Side-chain changes in a minibinder against dihydrofolate reductase

The target is dihydrofolate reductase from unclassified Candidatus Gracilibacteria: MKITAILAMTEKRVIGRDNELAWHIPEDLMRFKNLTLGQVVIMGRNTFFSIPEKFRPLRGRRNIVLTREKIENVECFADISEMLRALKNEQRKIFVIGGASLYNQFFEKNLIDSVELTLLKKDFSGNIFVNEFRQNFEEISRQEFSDGYFISLIRKNG

The starting design is an 88-residue minibinder: REELRKKLAELKRKTQKGKLNEAQSAEQGKELIELIKKEIGFDKEFGKEIRERVPLHAKVFDVPPDAKLALITIIQVGRERLEELENQ

In silico complex, binder last:
Amino acid sequence: MKITAILAMTEKRVIGRDNELAWHIPEDLMRFKNLTLGQVVIMGRNTFFSIPEKFRPLRGRRNIVLTREKIENVECFADISEMLRALKNEQRKIFVIGGASLYNQFFEKNLIDSVELTLLKKDFSGNIFVNEFRQNFEEISRQEFSDGYFISLIRKNG
Amino acid sequence: REELRKKLAELKRKTQKGKLNEAQSAEQGKELIELIKKEIGFDKEFGKEIRERVPLHAKVFDVPPDAKLALITIIQVGRERLEELENQ
């Protein structure tokens, strides 16, 4: 089982402001869909409910939310270990899509095998950050687009 | 610009909770556009962003391009423009 974090951030690791994403970039939205369609997406409770009701659960994907709550028509798990056991035989790709707390927990537990990173050129002010993680990953490719870079990272051996 | 910020936040919460039907979404969309014009302006580029982002959102999220989608889009583009202006 391989787990990929997919996230957009500034160079200072800002991913949002006041419990909300600071930006929505068309090319990044299309990239997100193209990578995740048909796959599994894992998110925290706050991220799930930050999505407009019309858009959630994300269509064409297995949506999983880390929460003690029951959410109608969505798989929920109270903790990461229980969720990972439920995914043991999963053949689809598995993406962690946020928020900051969930990214940080998965990075801290060394559960992330690769990162699909959107690195934005512009600084955006914000108070929601992901912790430093890049020291544990090797960049294998990048592609420039108008607002930044799409960067693929893999876990370092050692 | 404080009134626009409050209205954007209010409408965003309503769309997150699914509190507006199609007629309400259409009315709120029109009202929001007028408030944007009044408080930060509405140039040709802003209008183009909305027109292009609506079909993008419909495609990304696999939903019909209805009044609810239009409102969600106007809120997002409006928040981005307000944030941009406040950071100048």

The site includes a nonpolar patch of the target (Pro26, Leu29, Met30, Pro52, Phe55, Leu58), along with His24 and charged residues such as Arg17, Glu20, Lys33, Lys54 and Arg59. The binder meets it with helices 1, 3 and 4 and the loop joining the last two. All structures here, and all verdicts on binding, come from computation rather than measurement. Each design is compared with the parent sequence, meaning the best so far, which stays the parent unless a replacement is announced.

1. This design has glutamate in place of Lys59, tyrosine in place of Phe61 and glutamate in place of Pro64. In helix 3, Lys59 touches the target's Met30 and Lys33, and Phe61 its Phe55 and Leu58; Pro64, in the loop, grazes its Lys54. Does the binder hold on as well as before? Yes, and it is predicted to hold better. Glu59 forms a salt bridge with Lys33, while Tyr61 keeps the ring's contacts. Pairing opposite charges may help, but no single change can be credited. All three are carried forward as the new parent sequence.

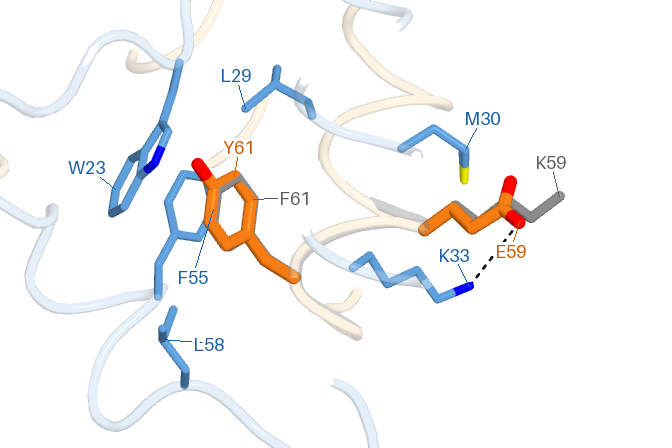
Tyrosine in place of Phe61 and glutamate in place of Lys59 near the target's Met30, Lys33, Phe55 and Leu58, with old side chains gray, new ones orange and target residues blue. Throughout, dashed lines are the polar contacts of just the one model drawn; only those that persist from model to model count as bonds in the text.

2. Methionine goes in place of Arg53, asparagine in place of Asp66 and valine in place of Lys68. Arg53, in helix 3, hydrogen-bonds to the target's His24 backbone; Asp66 forms a salt bridge with its Lys54, which Lys68 also touches. Is this a gain, a loss or neutral? A large predicted loss. Met53 and Val68 find nonpolar contacts, but the hydrogen bond and salt bridge disappear, and either could matter.

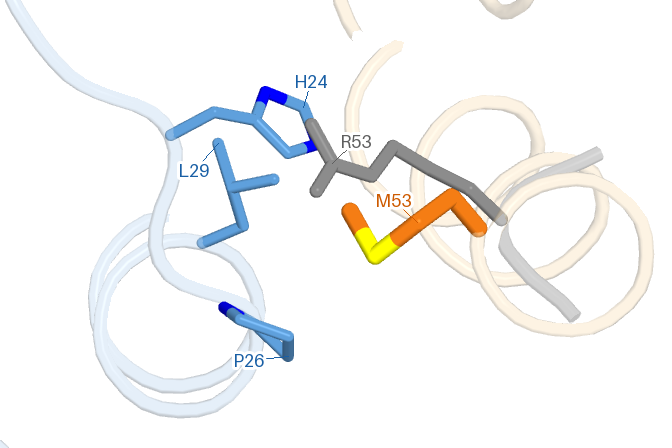
Methionine in place of Arg53, near the target's His24, Pro26 and Leu29.

3. With phenylalanine in place of Tyr61, which lies against the target's Phe55 and Leu58, what is the expected outcome? Binding is likely comparable to the parent's. Phe61 makes the same contacts, so the hydroxyl seems to add little.

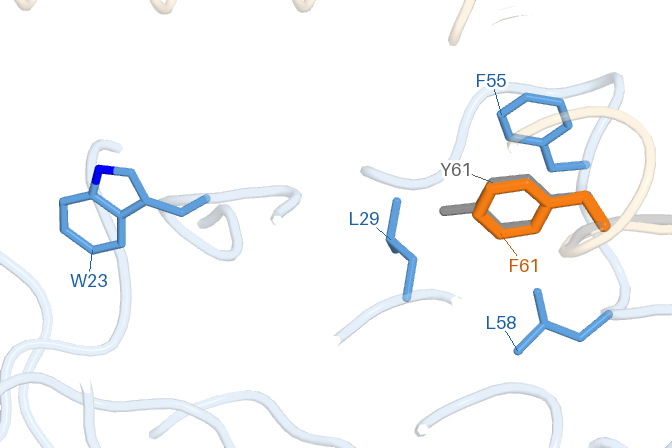
Phenylalanine in place of Tyr61, near the target's Phe55 and Leu58.

4. How does binding shift, if at all, with leucine in place of Asp66, the loop residue paired with the target's Lys54? Predicted binding shifts sharply downward, and the binder cannot be placed reliably. Leucine is close to aspartate in size but uncharged. Together with design 2, this suggests that the negative charge matters.

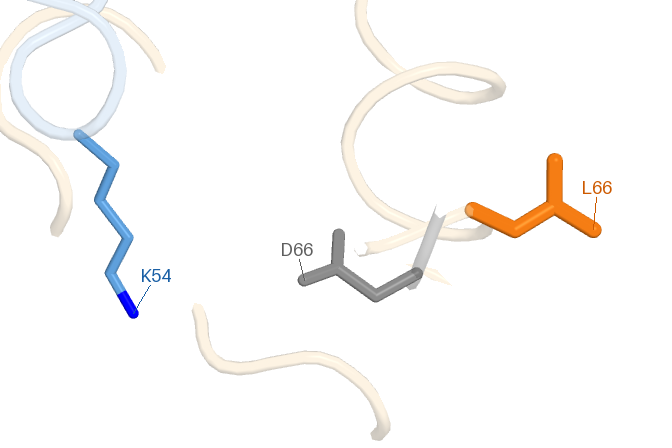
Leucine in place of Asp66, beside the target's Lys54.

5. Ile72, in helix 4, rests on the target's Pro52, Lys54 and Phe55. With phenylalanine in place of Ile72, does the binder hold on as well? No, its predicted hold is far weaker. The ring reaches Pro52 and Phe55, but both it and the binder's Leu69 lose touch with Lys54. It is probably too bulky to seat well.

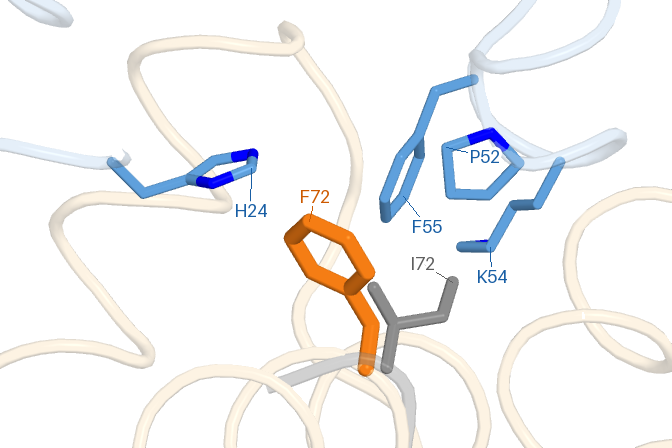
Phenylalanine in place of Ile72, near the target's Pro52, Lys54 and Phe55.

6. This design puts glutamate in place of Lys12, glutamate in place of Tyr61 and lysine in place of Glu83. Lys12 (helix 1) and Glu83 (helix 4) form salt bridges with the target's Glu20 and Arg17 respectively, and Tyr61 covers its Phe55 and Leu58. Gain, loss or neutral? A large predicted loss, with no dependable model of the complex. Two attractions would become repulsions and a charge would face the nonpolar patch, though their shares cannot be separated.

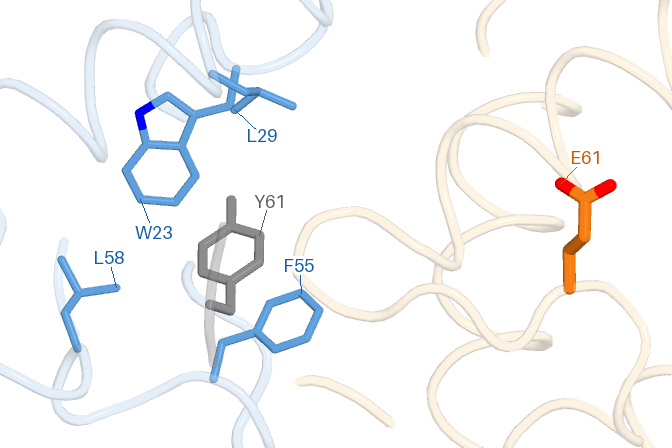
Glutamate in place of Tyr61, laid onto the parent's pose near the target's Phe55 and Leu58.

7. Leucine goes in place of Gln16, alanine in place of Gly18 and glutamate in place of Asp62. Gln16, in helix 1, hydrogen-bonds with the target's Ser50 and Arg56, while loop residues Gly18 and Asp62 respectively brush its Glu53 and lean on its Arg59. What outcome is expected? Binding is likely much impaired, and the binder's position is uncertain. Leucine cannot make glutamine's side-chain bond to the Ser50 backbone, which is one possible cause.

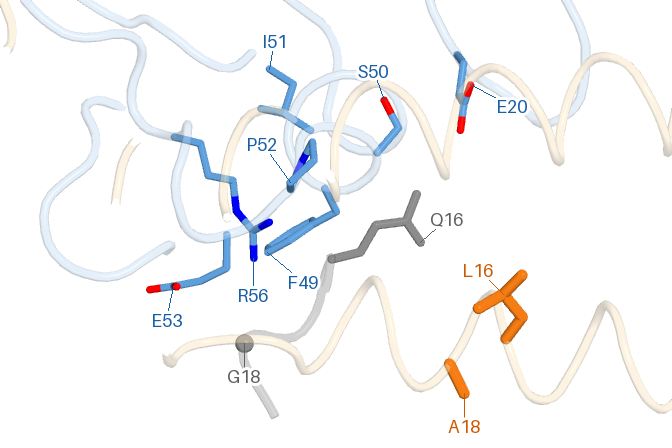
Leucine in place of Gln16 and alanine in place of Gly18, laid onto the parent's pose near the target's Ser50, Glu53 and Arg56.

8. Does binding shift with valine in place of Ile72, which touches the target's Pro52, Lys54 and Phe55? It is predicted to shift downward. One carbon smaller, valine keeps Pro52 and Phe55 but misses Lys54. Since the larger phenylalanine also does worse, the space appears to suit isoleucine's size and shape.

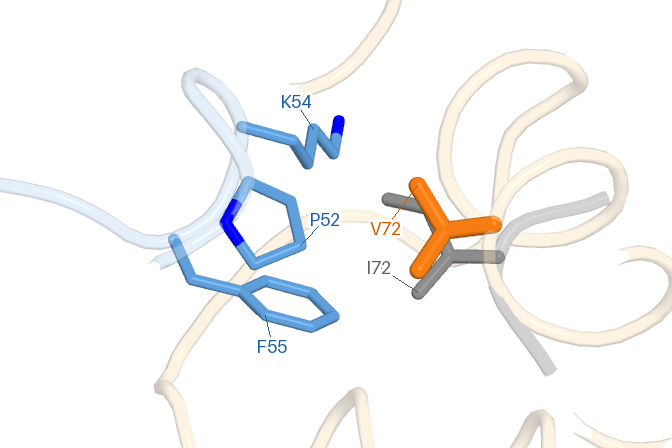
Valine in place of Ile72, near the target's Pro52, Lys54 and Phe55.

9. Val60, in helix 3, sits against the target's Leu29 and Met30. Does the binder keep its grip with alanine in place of Val60? No, the modelled grip is much weaker. Alanine reaches only Leu29, and several helix 4 contacts also disappear. Valine's two extra methyl groups probably fill space that steadies the wider interface.

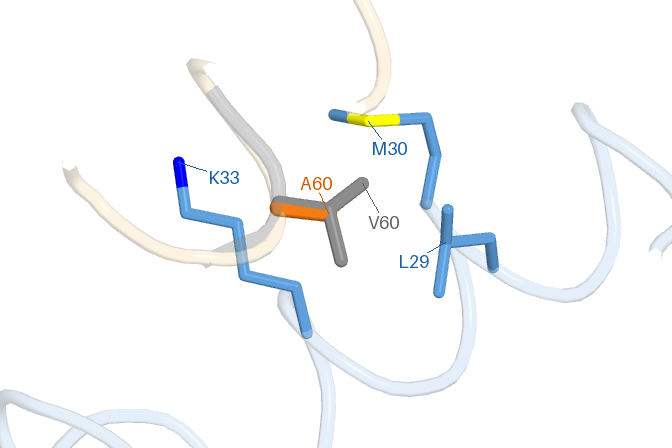
Alanine in place of Val60, near the target's Leu29 and Met30.

10. This design has arginine in place of Lys17, lysine in place of Glu59 and lysine in place of Arg79. Lys17 skims the target's Glu53, while Glu59 and Arg79 form salt bridges with its Lys33 and Glu20 respectively. Is it a gain, a loss or neutral? Neutral, by prediction. Lys79 preserves the Glu20 pairing, and Lys59 bonds to Lys33 through its backbone. The Lys33 salt bridge therefore looks dispensable, unless the other changes compensate.

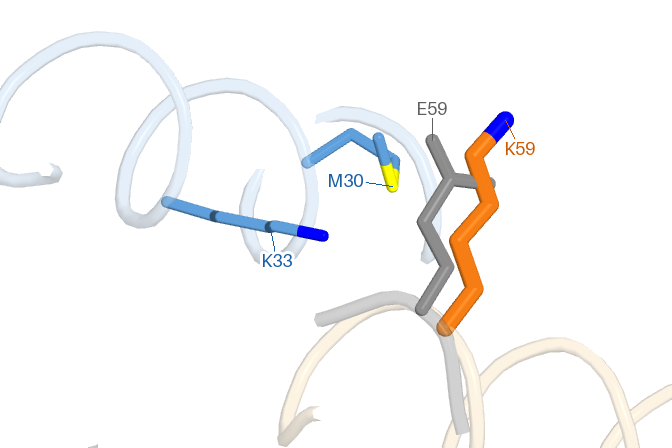
Lysine in place of Glu59, near the target's Met30 and Lys33.

11. Methionine goes in place of Val60, phenylalanine in place of Tyr61 and glycine in place of Asp62. The old residues touch, in turn, the target's Leu29 and Met30, its Phe55 and Leu58, and its Arg59. How is binding expected to compare? It is likely far below the parent's. Met60 and Phe61 keep those contacts, but Gly62 hardly meets Arg59. Phe61 alone is neutral, so suspicion falls on methionine's length or glycine's flexibility and missing side chain.

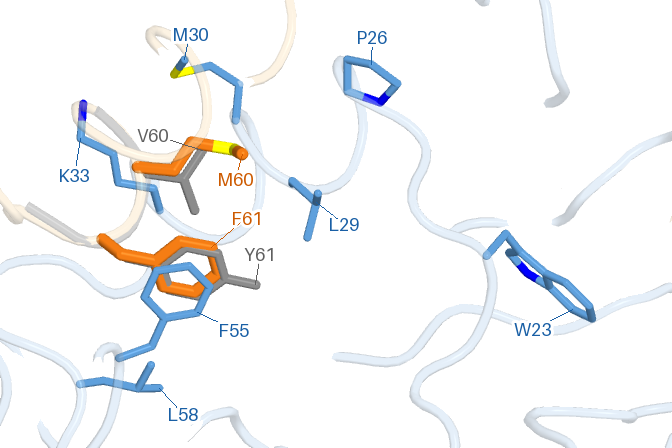
Phenylalanine in place of Tyr61 and methionine in place of Val60, near the target's Leu29, Met30, Phe55 and Leu58.

12. How does binding shift with valine in place of Arg79, a helix 4 residue that forms a salt bridge with the target's Glu20? It is not predicted to shift appreciably, although valine makes no lasting contact with the target. This bridge may be worth little, perhaps because the binder's Lys12 also pairs with Glu20.

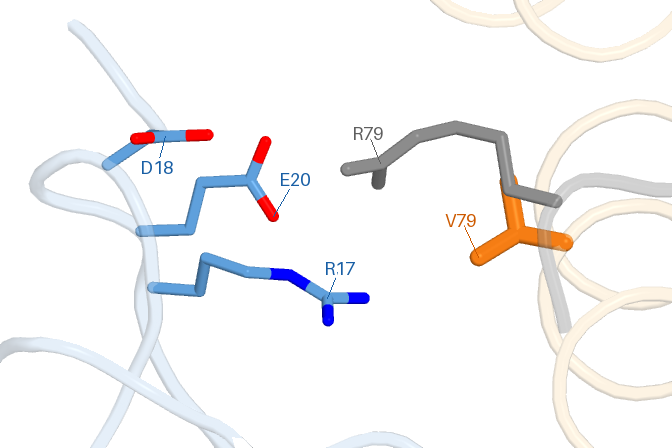
Valine in place of Arg79, near the target's Arg17, Asp18 and Glu20.

13. With valine in place of Tyr61, whose ring meets the target's Phe55 and Leu58, does the binder hold on as well? No, it is predicted to hold far less well, and no reliable placement emerges. Phenylalanine serves here and valine does not, so the position seems to need a ring's reach and surface as well as nonpolar character.

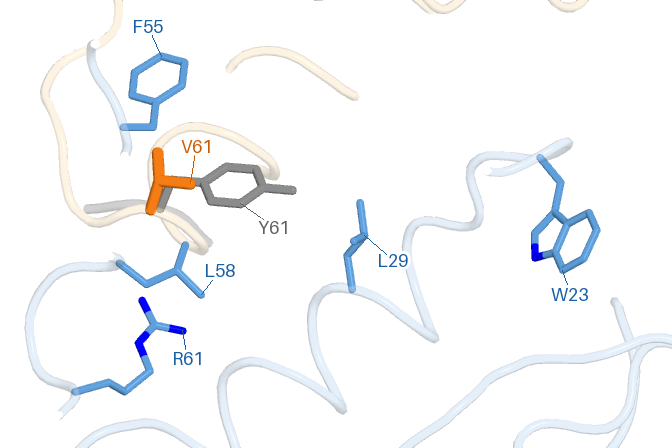
Valine in place of Tyr61, near the target's Leu29, Phe55 and Leu58.

14. This design puts asparagine in place of Glu59, isoleucine in place of Leu69 and arginine in place of Glu80. Glu59 contacts the target's Met30 and Lys33; in helix 4, Leu69 lies on its Lys54 and Phe55, and Glu80 grazes its His24. Gain, loss or neutral? A large predicted loss. Asn59 hydrogen-bonds to Lys33 but leaves Met30, Ile69 leaves Phe55, and Arg80 finds no steady partner. The thinner nonpolar packing may be responsible.

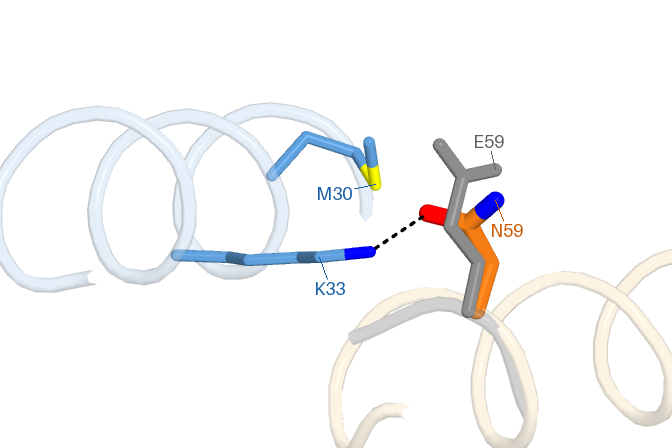
Asparagine in place of Glu59, near the target's Met30 and Lys33.

15. Asparagine goes in place of Gln16, isoleucine in place of Val60 and lysine in place of Tyr61. Gln16 bonds to the target's Ser50 and Arg56, Val60 touches its Leu29 and Met30, and Tyr61 its Phe55 and Leu58. What is the expected result? Binding is likely severely impaired, with no trustworthy arrangement of the two proteins. Losing the ring could suffice, as design 13 suggests, so little can be concluded about the other changes.

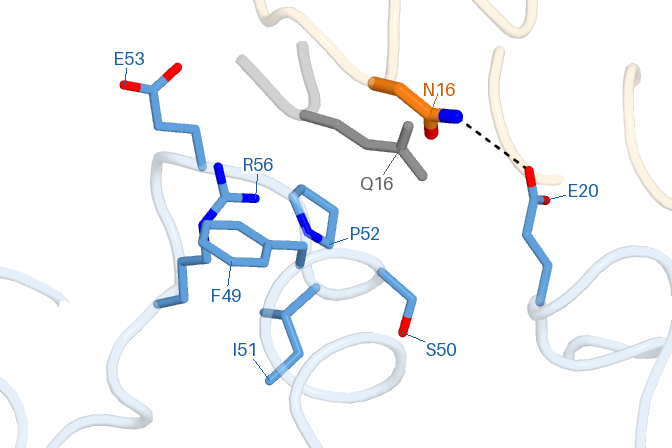
Asparagine in place of Gln16, near the target's Ser50, Glu53 and Arg56.

16. His57, in helix 3, lightly touches the target's Leu29 and Phe55. How does binding shift, if at all, with tyrosine in place of His57? Predicted binding shifts upward. Tyrosine packs against both residues and the target's His24, and takes over a hydrogen bond to His24 from the binder's Gln76. The larger ring probably fills underused space while offering a polar tip. This design becomes the parent sequence.

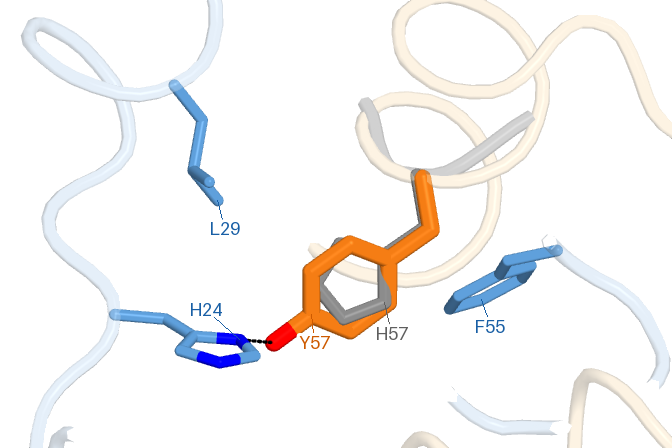
Tyrosine in place of His57, near the target's His24, Leu29 and Phe55.

17. This design has histidine in place of Glu59, aspartate in place of Glu64 and alanine in place of Leu69. Glu59 contacts the target's Met30 and Lys33, Glu64 now bonds to its Lys54 through the backbone, and Leu69 rests on its Lys54 and Phe55. Does the binder hold on as well? No, the predicted hold is far poorer and the docking uncertain. Alanine may leave a gap over Phe55, echoing design 14, though both designs also alter position 59.

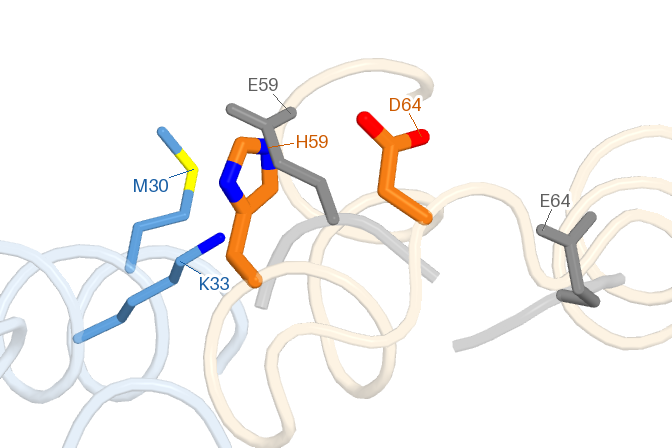
Histidine in place of Glu59 and aspartate in place of Glu64, with the target's Met30 and Lys33.

18. Thr15, in helix 1, shares a backbone-to-backbone hydrogen bond with the target's Glu53. Is glutamine in place of Thr15 a gain, a loss or neutral? A predicted loss. The bond disappears, and Gln15 only brushes the target's Pro52 and Glu53. Glutamine has the same backbone groups, so the effect is presumably indirect, with the longer side chain nudging the helix.

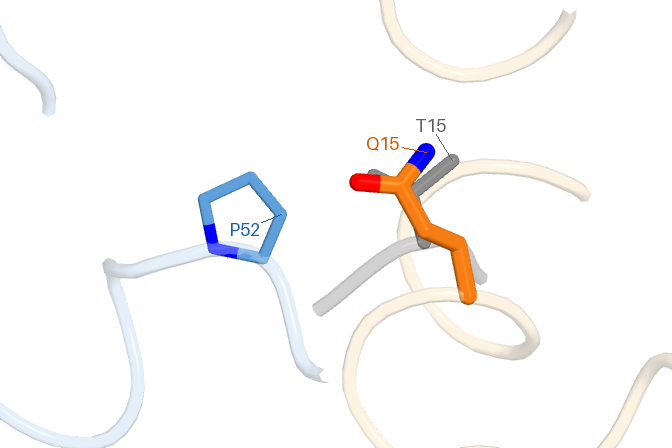
Glutamine in place of Thr15, near the target's Pro52.

The best overall is design 16, which carries Tyr57, Glu59, Tyr61 and Glu64. It is predicted to bind far better than the starting design, with a confidently modelled interface.

Its sequence is: REELRKKLAELKRKTQKGKLNEAQSAEQGKELIELIKKEIGFDKEFGKEIRERVPLYAEVYDVEPDAKLALITIIQVGRERLEELENQ

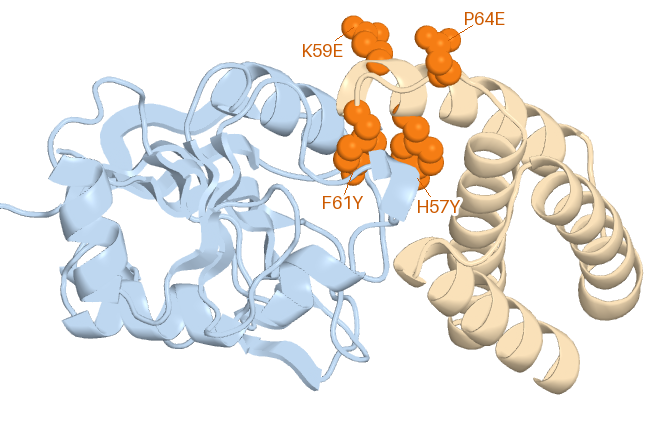
The final complex, with the target pale blue, the binder pale orange and side chains that differ from the start as orange spheres.

The predictions favor close nonpolar packing around the target's Phe55, Leu29 and Met30. On the binder, that means tyrosine at 57, tyrosine or phenylalanine at 61, valine at 60 and isoleucine at 72. They also favor aspartate at 66, facing the target's Lys54, and threonine at 15, which keeps the backbone bond to its Glu53. Gln16, Asp62 and Leu69 look worth retaining, though they are only changed in combination. Position 79 is tolerant, and 59 appears to accept glutamate or lysine. The changes to avoid, on these predictions, are shrinking 60, removing the ring at 61, resizing 72 in either direction and giving up the charge at 66.